The target was an MmcQ-like protein from Bacteroidota, possibly a single domain of it. Its site comprised two loops, one aromatic and acidic and the other rich in histidine and lysine, along with neighbouring strands and a little of one helix.

Target sequence: MNIEDVREFCLSMKGVSEDFPFDETTLVFKVLGKMFCLANLEGDLRINIKNDPEKIIALREEYQAVSPGYHMNKKHWNTVRIDGTIKKEVIHEWIIESYNLVIKGMPKKIAEKLNVL

The starting design, a three-helix minibinder of 68 residues: QEEDDDALFQELFEILRNNPGARREFRRLKREFFRRVERAEDDDEEEEVFEEYREKLLRLLRELKAAQ

A model of the two together, with the target as the first chain:
């Protein structure tokens, strides 16, 4: 799994856009303007995603490639190394969960814009 | 707005490649931004921090262009 796989998967979901809003090496995926996945492109590929607060620490304990969110609020974000130790399908599921968590935090009127896309 | 801003950010990053003083100021702004994002308690605060950071970067770009 590489950056092209991550990018294609994120952009396949409704309302998703990408940009480099912080620097040249952090690719940010947003749903309706809200960040749900950040890819750090310096060195080994890593992504920051939101996890359910009740799962976030358990994921760090279960997966060696999962650590507290780098440069993010560690109560809500994990960093995942894309190093082949976690199956692509699992990473996709976590990206979807992050996307849905961000949508869940939106006002319903805003989130409903996805239904017309 | 967003499309114009994207072009301006690309210009900023190009100037940074050849300007060590500008790179130092950019790194300072980026460190401050990440520190504040780490402390943000909710999505509204994260968005506010992000918007303030983008504004500071655009201001830096305008200052660099004025000094040309």
């Amino acid at each position: 799994m590489n950056i092209e796989d991550v990018r294609e998967f994120c952009l396949s979901m409704k309302g998703v856009s990408e940009d480099f809003p912080f620097d040249e090496t952090t690719l940010v995926f947003k749903v309706l303007g809200k960040m749900f996945c950040l890819a750090n492109l310096e060195g080994d590929l890593r992504i920051n995603i939101k996890n359910d607060p009740e799962k976030i620490i358990a994921l760090r304990e279960e997966y060696q490639a999962v650590s507290p969110g780098y440069h993010m609020n560690k109560k809500h974000w994990n960093t995942v190394r894309i190093d082949g130790t976690i199956k692509k399908e699992v990473i996709h599921e976590w990206i979807i969960e992050s996307y849905n968590l961000v949508i869940k935090g939106m006002p319903k009127k805003i989130a409903e814009k996805l239904n017309v896309l | 707005q967003e499309e114009d801003d994207d072009a301006l950010f690309q210009e900023l990053f190009e100037i940074l490649r050849n300007n060590p003083g500008a790179r130092r100021e950019f790194r300072r702004l980026k460190r401050e931004f990440f520190r504040r994002v780490e402390r943000a308690e909710d999505d509204d605060e994260e968005e506010e921090v992000f918007e303030e950071y983008r504004e500071k970067l655009l201001r830096l770009l305008r200052e660099l262009k004025a000094a040309q």

All structures were computed, and every statement about binding is a prediction drawn from a modelled interface, with nothing measured.

At the start, the binder's first two helices met Asp23 and Glu24 in one target loop. Helices 2 and 3 shared that loop's Phe22, and the end of helix 2 reached the other loop, His71 to His76. Each step was compared with the working design, the best one up to that point.

Step 1 combined V37Y and E38F, and predicted affinity was lower. Binder Val37 had rested on target Met72, while binder Glu38 had touched Met72, hydrogen-bonded to His71 and formed a salt bridge with Lys74. The variant had no reliable placement. Two large rings may have crowded the loop, and phenylalanine could replace neither polar interaction.

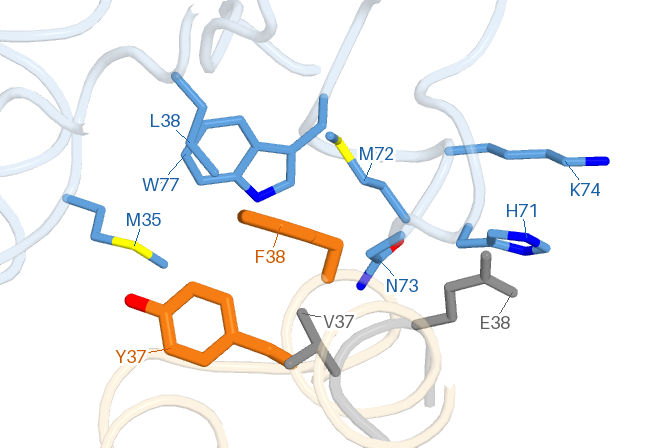
V37Y and E38F near target His71, Met72 and Lys74, with old side chains in gray, new ones in orange and target residues in blue. Throughout, dashed lines are the polar contacts of just the one model drawn; the text counts only contacts that most of the models share.

Step 2 introduced K30P, and the modelled interface deteriorated. Binder Lys30, in helix 2, had lain against target Asp23 and paired with its charge. Proline removes that charge and tends to break helices, either of which could explain why no dependable complex emerged.

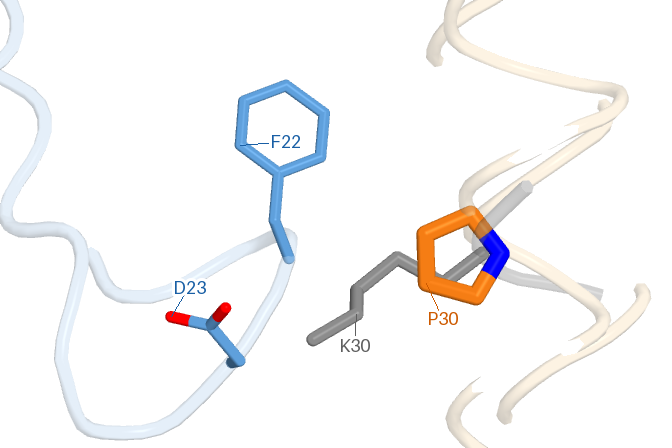
K30P beside target Phe22 and Asp23.

In step 3, F33R made the design less likely to bind, by the model. Binder Phe33 had packed from helix 2 against target Phe22, and the arginine variant could not be placed with confidence. A charged group was probably a poor substitute at this hydrophobic contact.

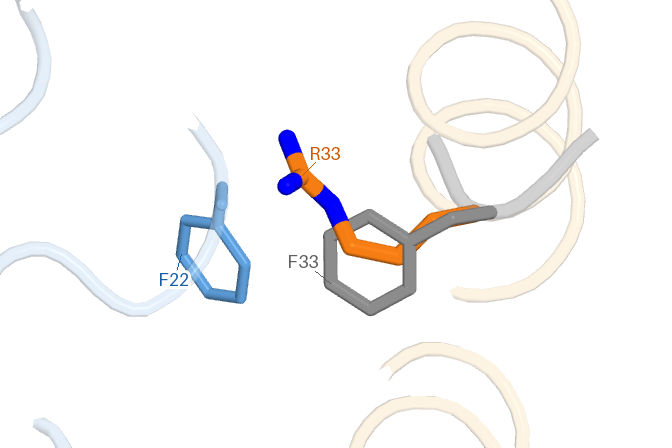
F33R near target Phe22, overlaid on the earlier pose.

Step 4 brought D6V, D43F, E47R and Y53K, together predicted to diminish binding. In binder helix 3, Asp43 and Glu47 had formed salt bridges with target Lys50 and Lys34, and Tyr53 had both contacted target Phe22 and hydrogen-bonded to its backbone. The binding geometry became uncertain. Any relief from removing binder Asp6, near the like-charged target Asp19, was apparently outweighed.

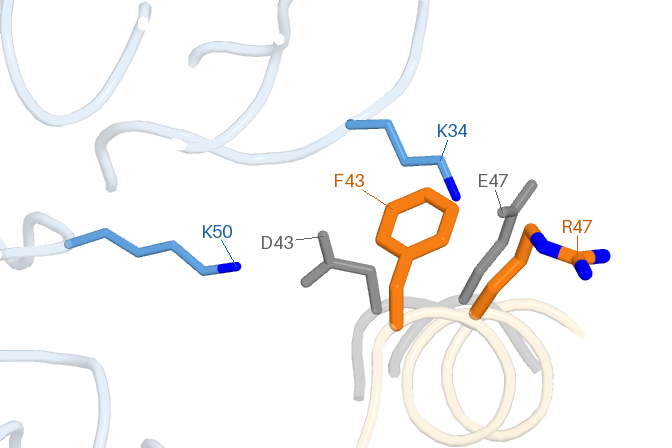
D43F and E47R near target Lys34 and Lys50, overlaid on the earlier pose.

Step 5 paired F26M with E38Y, and predicted affinity was probably lower. Binder Phe26, in helix 2, had leaned on target Asp23, and tyrosine at position 38 lacked the charge that had engaged target Lys74. With no settled pose, the two effects could not be separated.

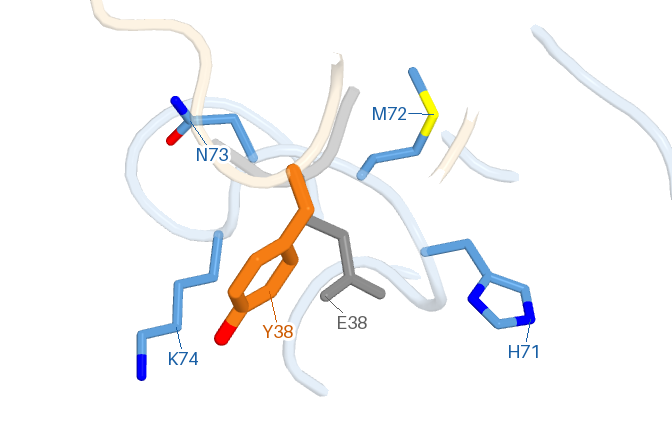
E38Y beside target His71, Met72 and Lys74.

Step 6 tried F13R, F33M, D43R and R54Y, and the modelled interface deteriorated, leaving no trustworthy pose. Binder Phe13 had covered target Asp23 and Glu24, and binder Phe33 had met Phe22, whereas binder Arg54 had no consistent partner. Reversing the charge at position 43 could have turned attraction to target Lys50 into repulsion, though no single mutation could be blamed.

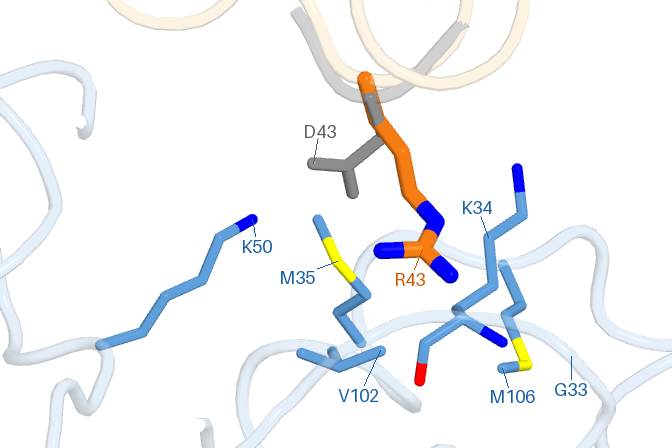
D43R near target Lys34, Lys50 and Val102, overlaid on the earlier pose.

With F13I and F34N in step 7, binding became less likely, by the model. The binder gave up the ring in helix 1 that lay over target Asp23 and Glu24, and the ring in helix 2 that met target His71. The smaller replacements may have offered too little surface to hold the complex in a defined position.

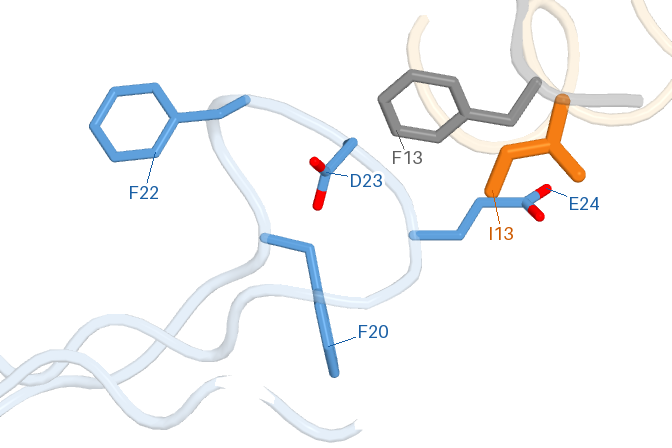
F13I near target Phe22, Asp23 and Glu24, overlaid on the earlier pose.

Step 8 tested E38Y alone, and predicted affinity was lower. This mutation was enough to unsettle the pose. Tyrosine can hydrogen-bond, but it is bulky and neutral, which suggested that the target's His71 and Lys74 were better served by glutamate's flexible, negatively charged side chain.

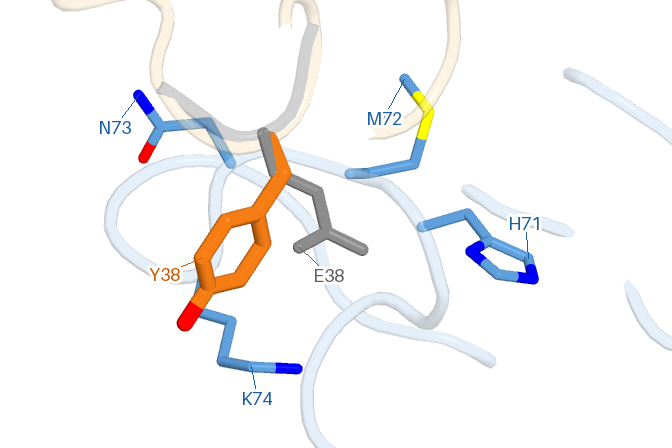
E38Y facing the target loop from His71 to Lys74.

F34T and E38S, in step 9, were predicted to diminish binding. Both original binder residues had contacted target His71, and Glu38 had also reached Met72 and Lys74. The short hydroxyl side chains probably could not span those distances, and the model found no convincing arrangement.

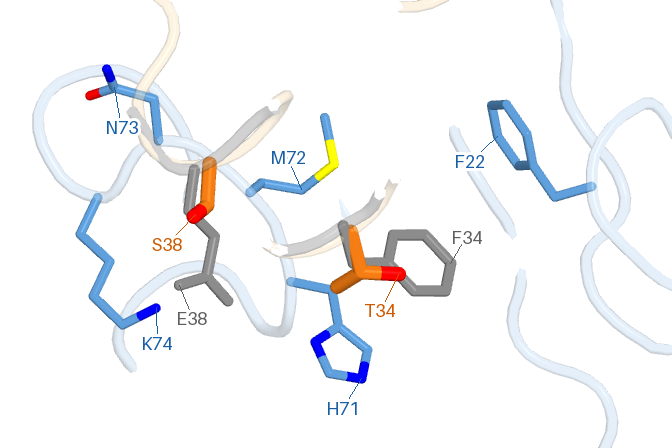
F34T and E38S near target Phe22, His71 and Lys74, overlaid on the earlier pose.

Step 10 made E38L and A40L, and the modelled interface deteriorated. Binder Ala40, in the loop after helix 2, had hydrogen-bonded through its backbone to target Asn73, a bond that needs no larger side chain. Leucine at 38 could not pair with target Lys74, a plausible contributor to the poorly defined complex.

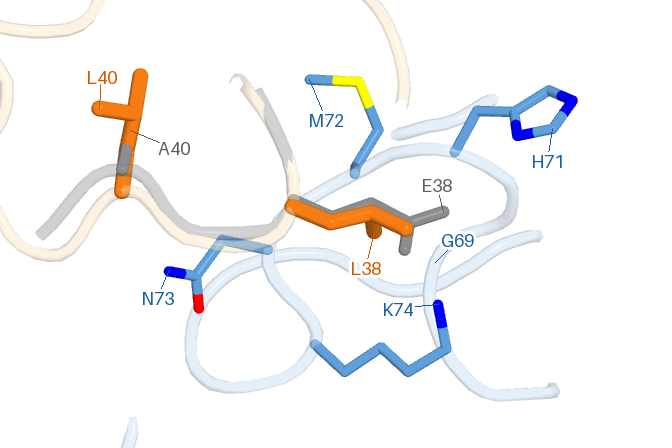
E38L and A40L near target His71, Asn73 and Lys74, overlaid on the earlier pose.

In step 11, F33L left predicted affinity about the same. Binder Leu33 packed against target Phe22 as the ring had done. Elsewhere, binder Phe50 traded target Lys30 for Met35, and binder Glu38 lost touch with Met72. Set beside F33R, this suggested that position 33 needed hydrophobic character more than aromaticity. The mutation was not retained.

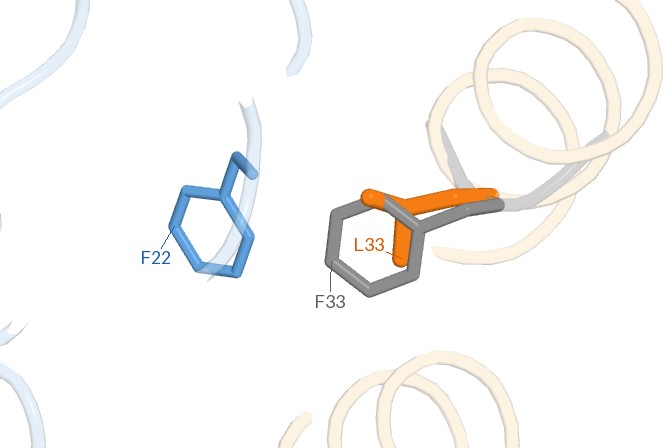
F33L beside target Phe22.

Step 12 combined E41L and Y53T, making the design less likely to bind, by the model. Binder Glu41, a loop residue, had only grazed target His76, while binder Tyr53 had supplied packing and a hydrogen bond at target Phe22. Threonine was probably too short for that role, although the loss of a clear pose belonged to the pair.

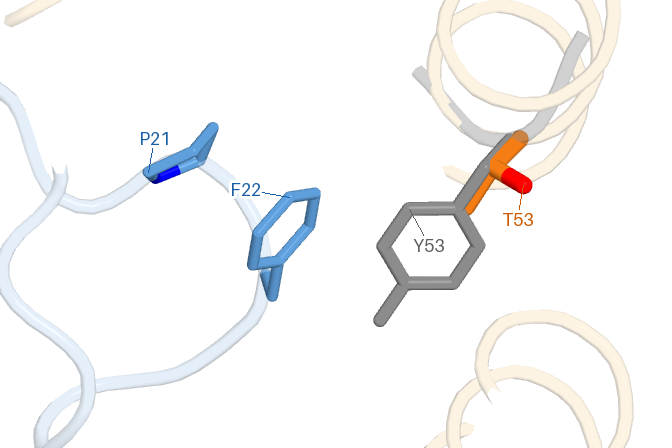
Y53T near target Pro21 and Phe22, overlaid on the earlier pose.

Step 13 introduced D6P, E41F, Y53D and L57S, and predicted affinity fell. Binder Tyr53 and, marginally, Leu57 had met the target around Pro21 and Phe22, a hydrophobic patch ill suited to aspartate and serine. Proline may also have disturbed helix 1, and a ring replaced the loop glutamate near target His76. No credible pose remained to distinguish these effects.

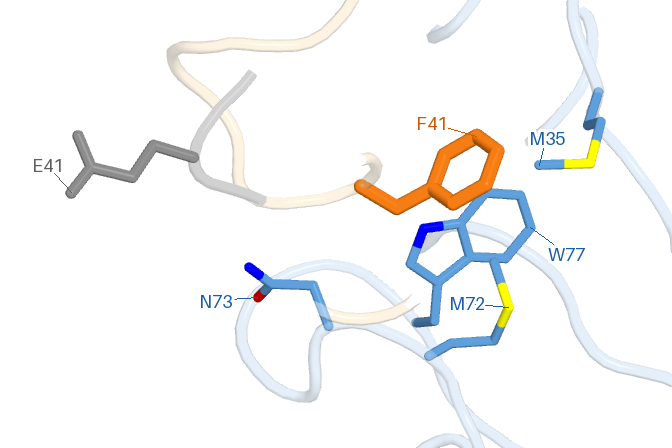
E41F near target Met35, Met72, Asn73 and Trp77, overlaid on the earlier pose.

Step 14 paired F34Y with E47A, and the modelled interface improved greatly. Binder Tyr34 kept the contact with target His71 and also reached Phe22, so one ring spanned both target loops. Binder Ala47 packed against target Lys34 in place of the salt bridge. Binder Phe13 also gained target Phe20, and binder Glu41 formed a backbone hydrogen bond with target His76. The binder may have seated more closely, though neither mutation was tested alone. Both entered the working design.

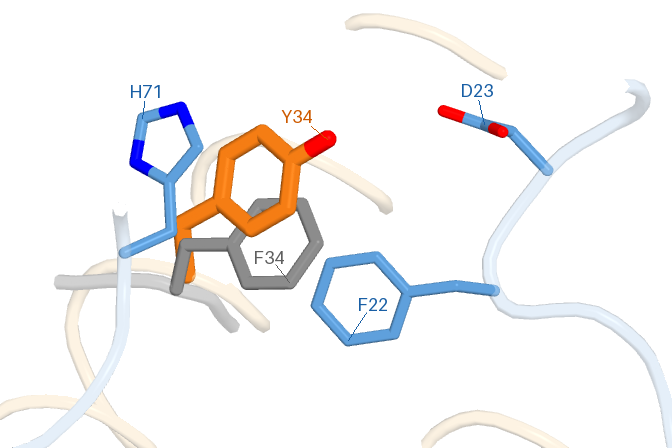
F34Y beside target Phe22, Asp23 and His71.

In step 15, V37L and E38R were predicted to diminish binding sharply. Both original binder residues had touched target Met72, and Glu38 had still been paired with Lys74. Arginine would set a positive charge beside that lysine, a likely reason the pose became unreliable. The working design stayed as it was.

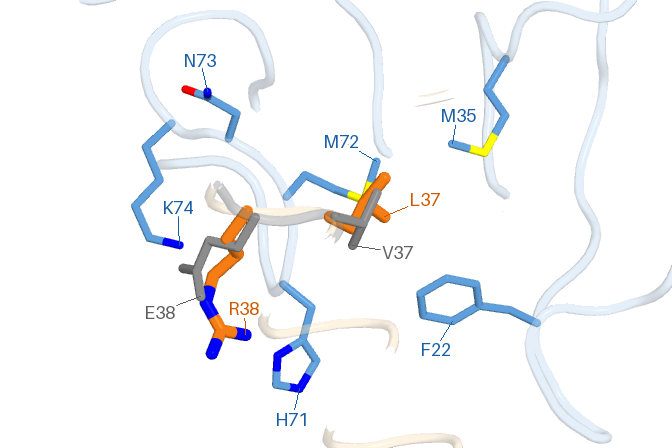
V37L and E38R near target Met72 and Lys74, overlaid on the earlier pose.

Step 16 combined V37L with F50V, and predicted affinity was higher. Binder Leu37 maintained the contact with target Met72, pointing to E38R as the likelier problem in step 15. In helix 3, binder Phe50 had touched target Asp19, Phe22, Val28 and Lys30, whereas Val50 met Phe20, Phe22 and Met35. That more uniformly hydrophobic setting may have helped, even as binder Phe13 lost target Phe20. Both mutations were carried forward.

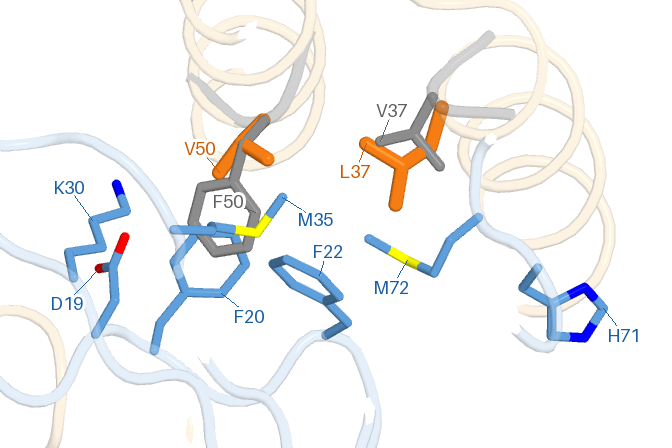
V37L and F50V among target Phe20, Phe22, Met35 and Met72.

With F33M and D43A in step 17, the design was far less likely to bind, by the model. Binder Phe33 had lain against target Phe22, and binder Asp43 had contacted target Lys34 and formed a salt bridge with Lys50. Giving up the ring and the charge together may have cost too much in this background, and the complex was no longer well defined. Neither mutation was kept.

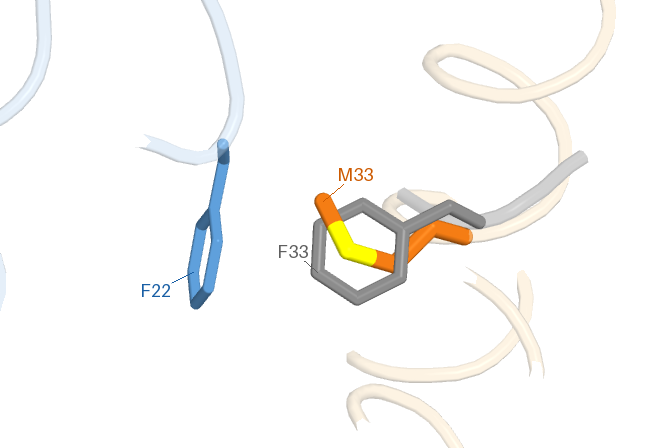
F33M near target Phe22, overlaid on the earlier pose.

Step 18 made R54Q, which was predicted to boost binding. In the working design, Arg54 of helix 3 had formed a salt bridge with target Asp19 and touched Phe20, but it also sat near the positive target Lys30. Neutral Gln54 only brushed target Pro21. Relieving the repulsion may have been worth more than the lost contacts, and the mutation was adopted.

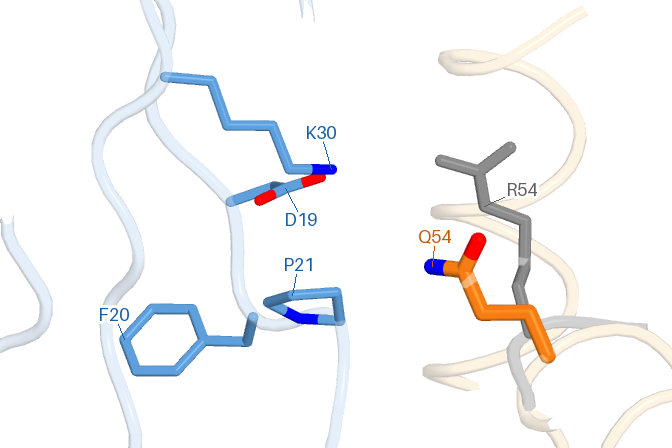
R54Q near target Asp19, Phe20, Pro21 and Lys30.

Step 19 brought E14R, N18T, F33M and D43A, and the modelled interface improved. Binder positions 14 and 18, in helix 1, had no persistent target contact before or after. Binder Met33 preserved the packing on target Phe22, which binder Leu37 now joined. Binder Ala43 lay against target Lys34, giving up Asp43's contacts with Val102 and Lys50, while binder Glu46 took over the Lys50 salt bridge. F33M and D43A had fared badly in step 17, so the helix 1 mutations or the intervening R54Q apparently changed their effect, in a way the contacts did not explain. All four were kept.

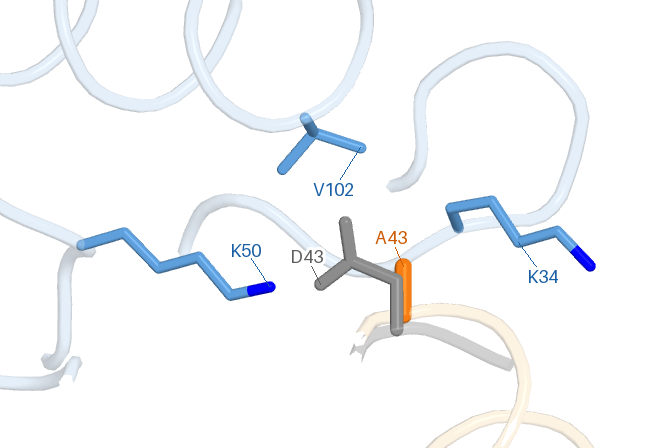
D43A near target Lys34, Lys50 and Val102.

The best design overall came from step 19 and carried E14R, N18T, F33M, F34Y, V37L, D43A, E47A, F50V and R54Q. Its interface was confidently modelled, and its predicted affinity was far higher than at the start.

Final sequence: QEEDDDALFQELFRILRTNPGARREFRRLKREMYRRLERAEDADEEAEVVEEYQEKLLRLLRELKAAQ

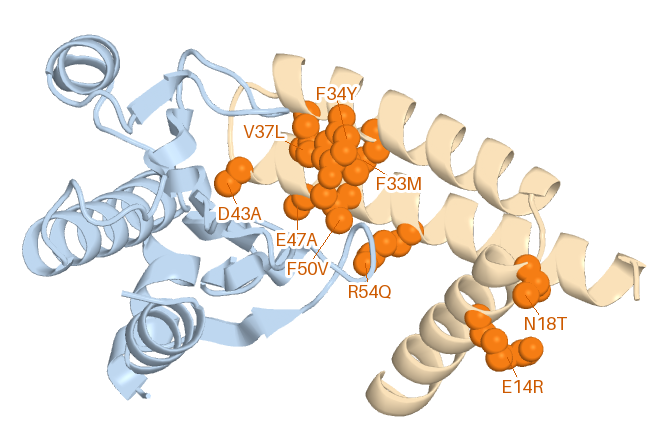
The final complex, with the target in pale blue, the binder in pale orange and side chains that differ from the start as orange spheres.

Overall, the predictions favored surrounding target Phe22 with hydrophobic side chains, here binder Met33, Tyr34, Leu37, Val50 and Tyr53. The two tyrosines did double duty, with Tyr34 reaching target His71 and Tyr53 hydrogen-bonding to the target backbone. Around this core, the preferred binder complemented the target's charges. Its Lys30 and Arg17 paired with target Asp23 and Glu24, flanked by the rings of binder Phe13 and Phe26. Its Glu38, Asp44 and Glu46 paired with target Lys74, Lys34 and Lys50, respectively, and Glu46 also hydrogen-bonded to target Trp77. The binder's loop backbone at 40 and 41 held target Asn73 and His76.

The predictions accepted alanine at binder positions 43 and 47 in a design where neighbouring acids served the target lysines, and preferred glutamine to arginine at 54. They disfavored proline at 30, arginine at 33, and every variant that replaced Glu38, Tyr53 or Phe13, although among those three only Glu38 was changed alone.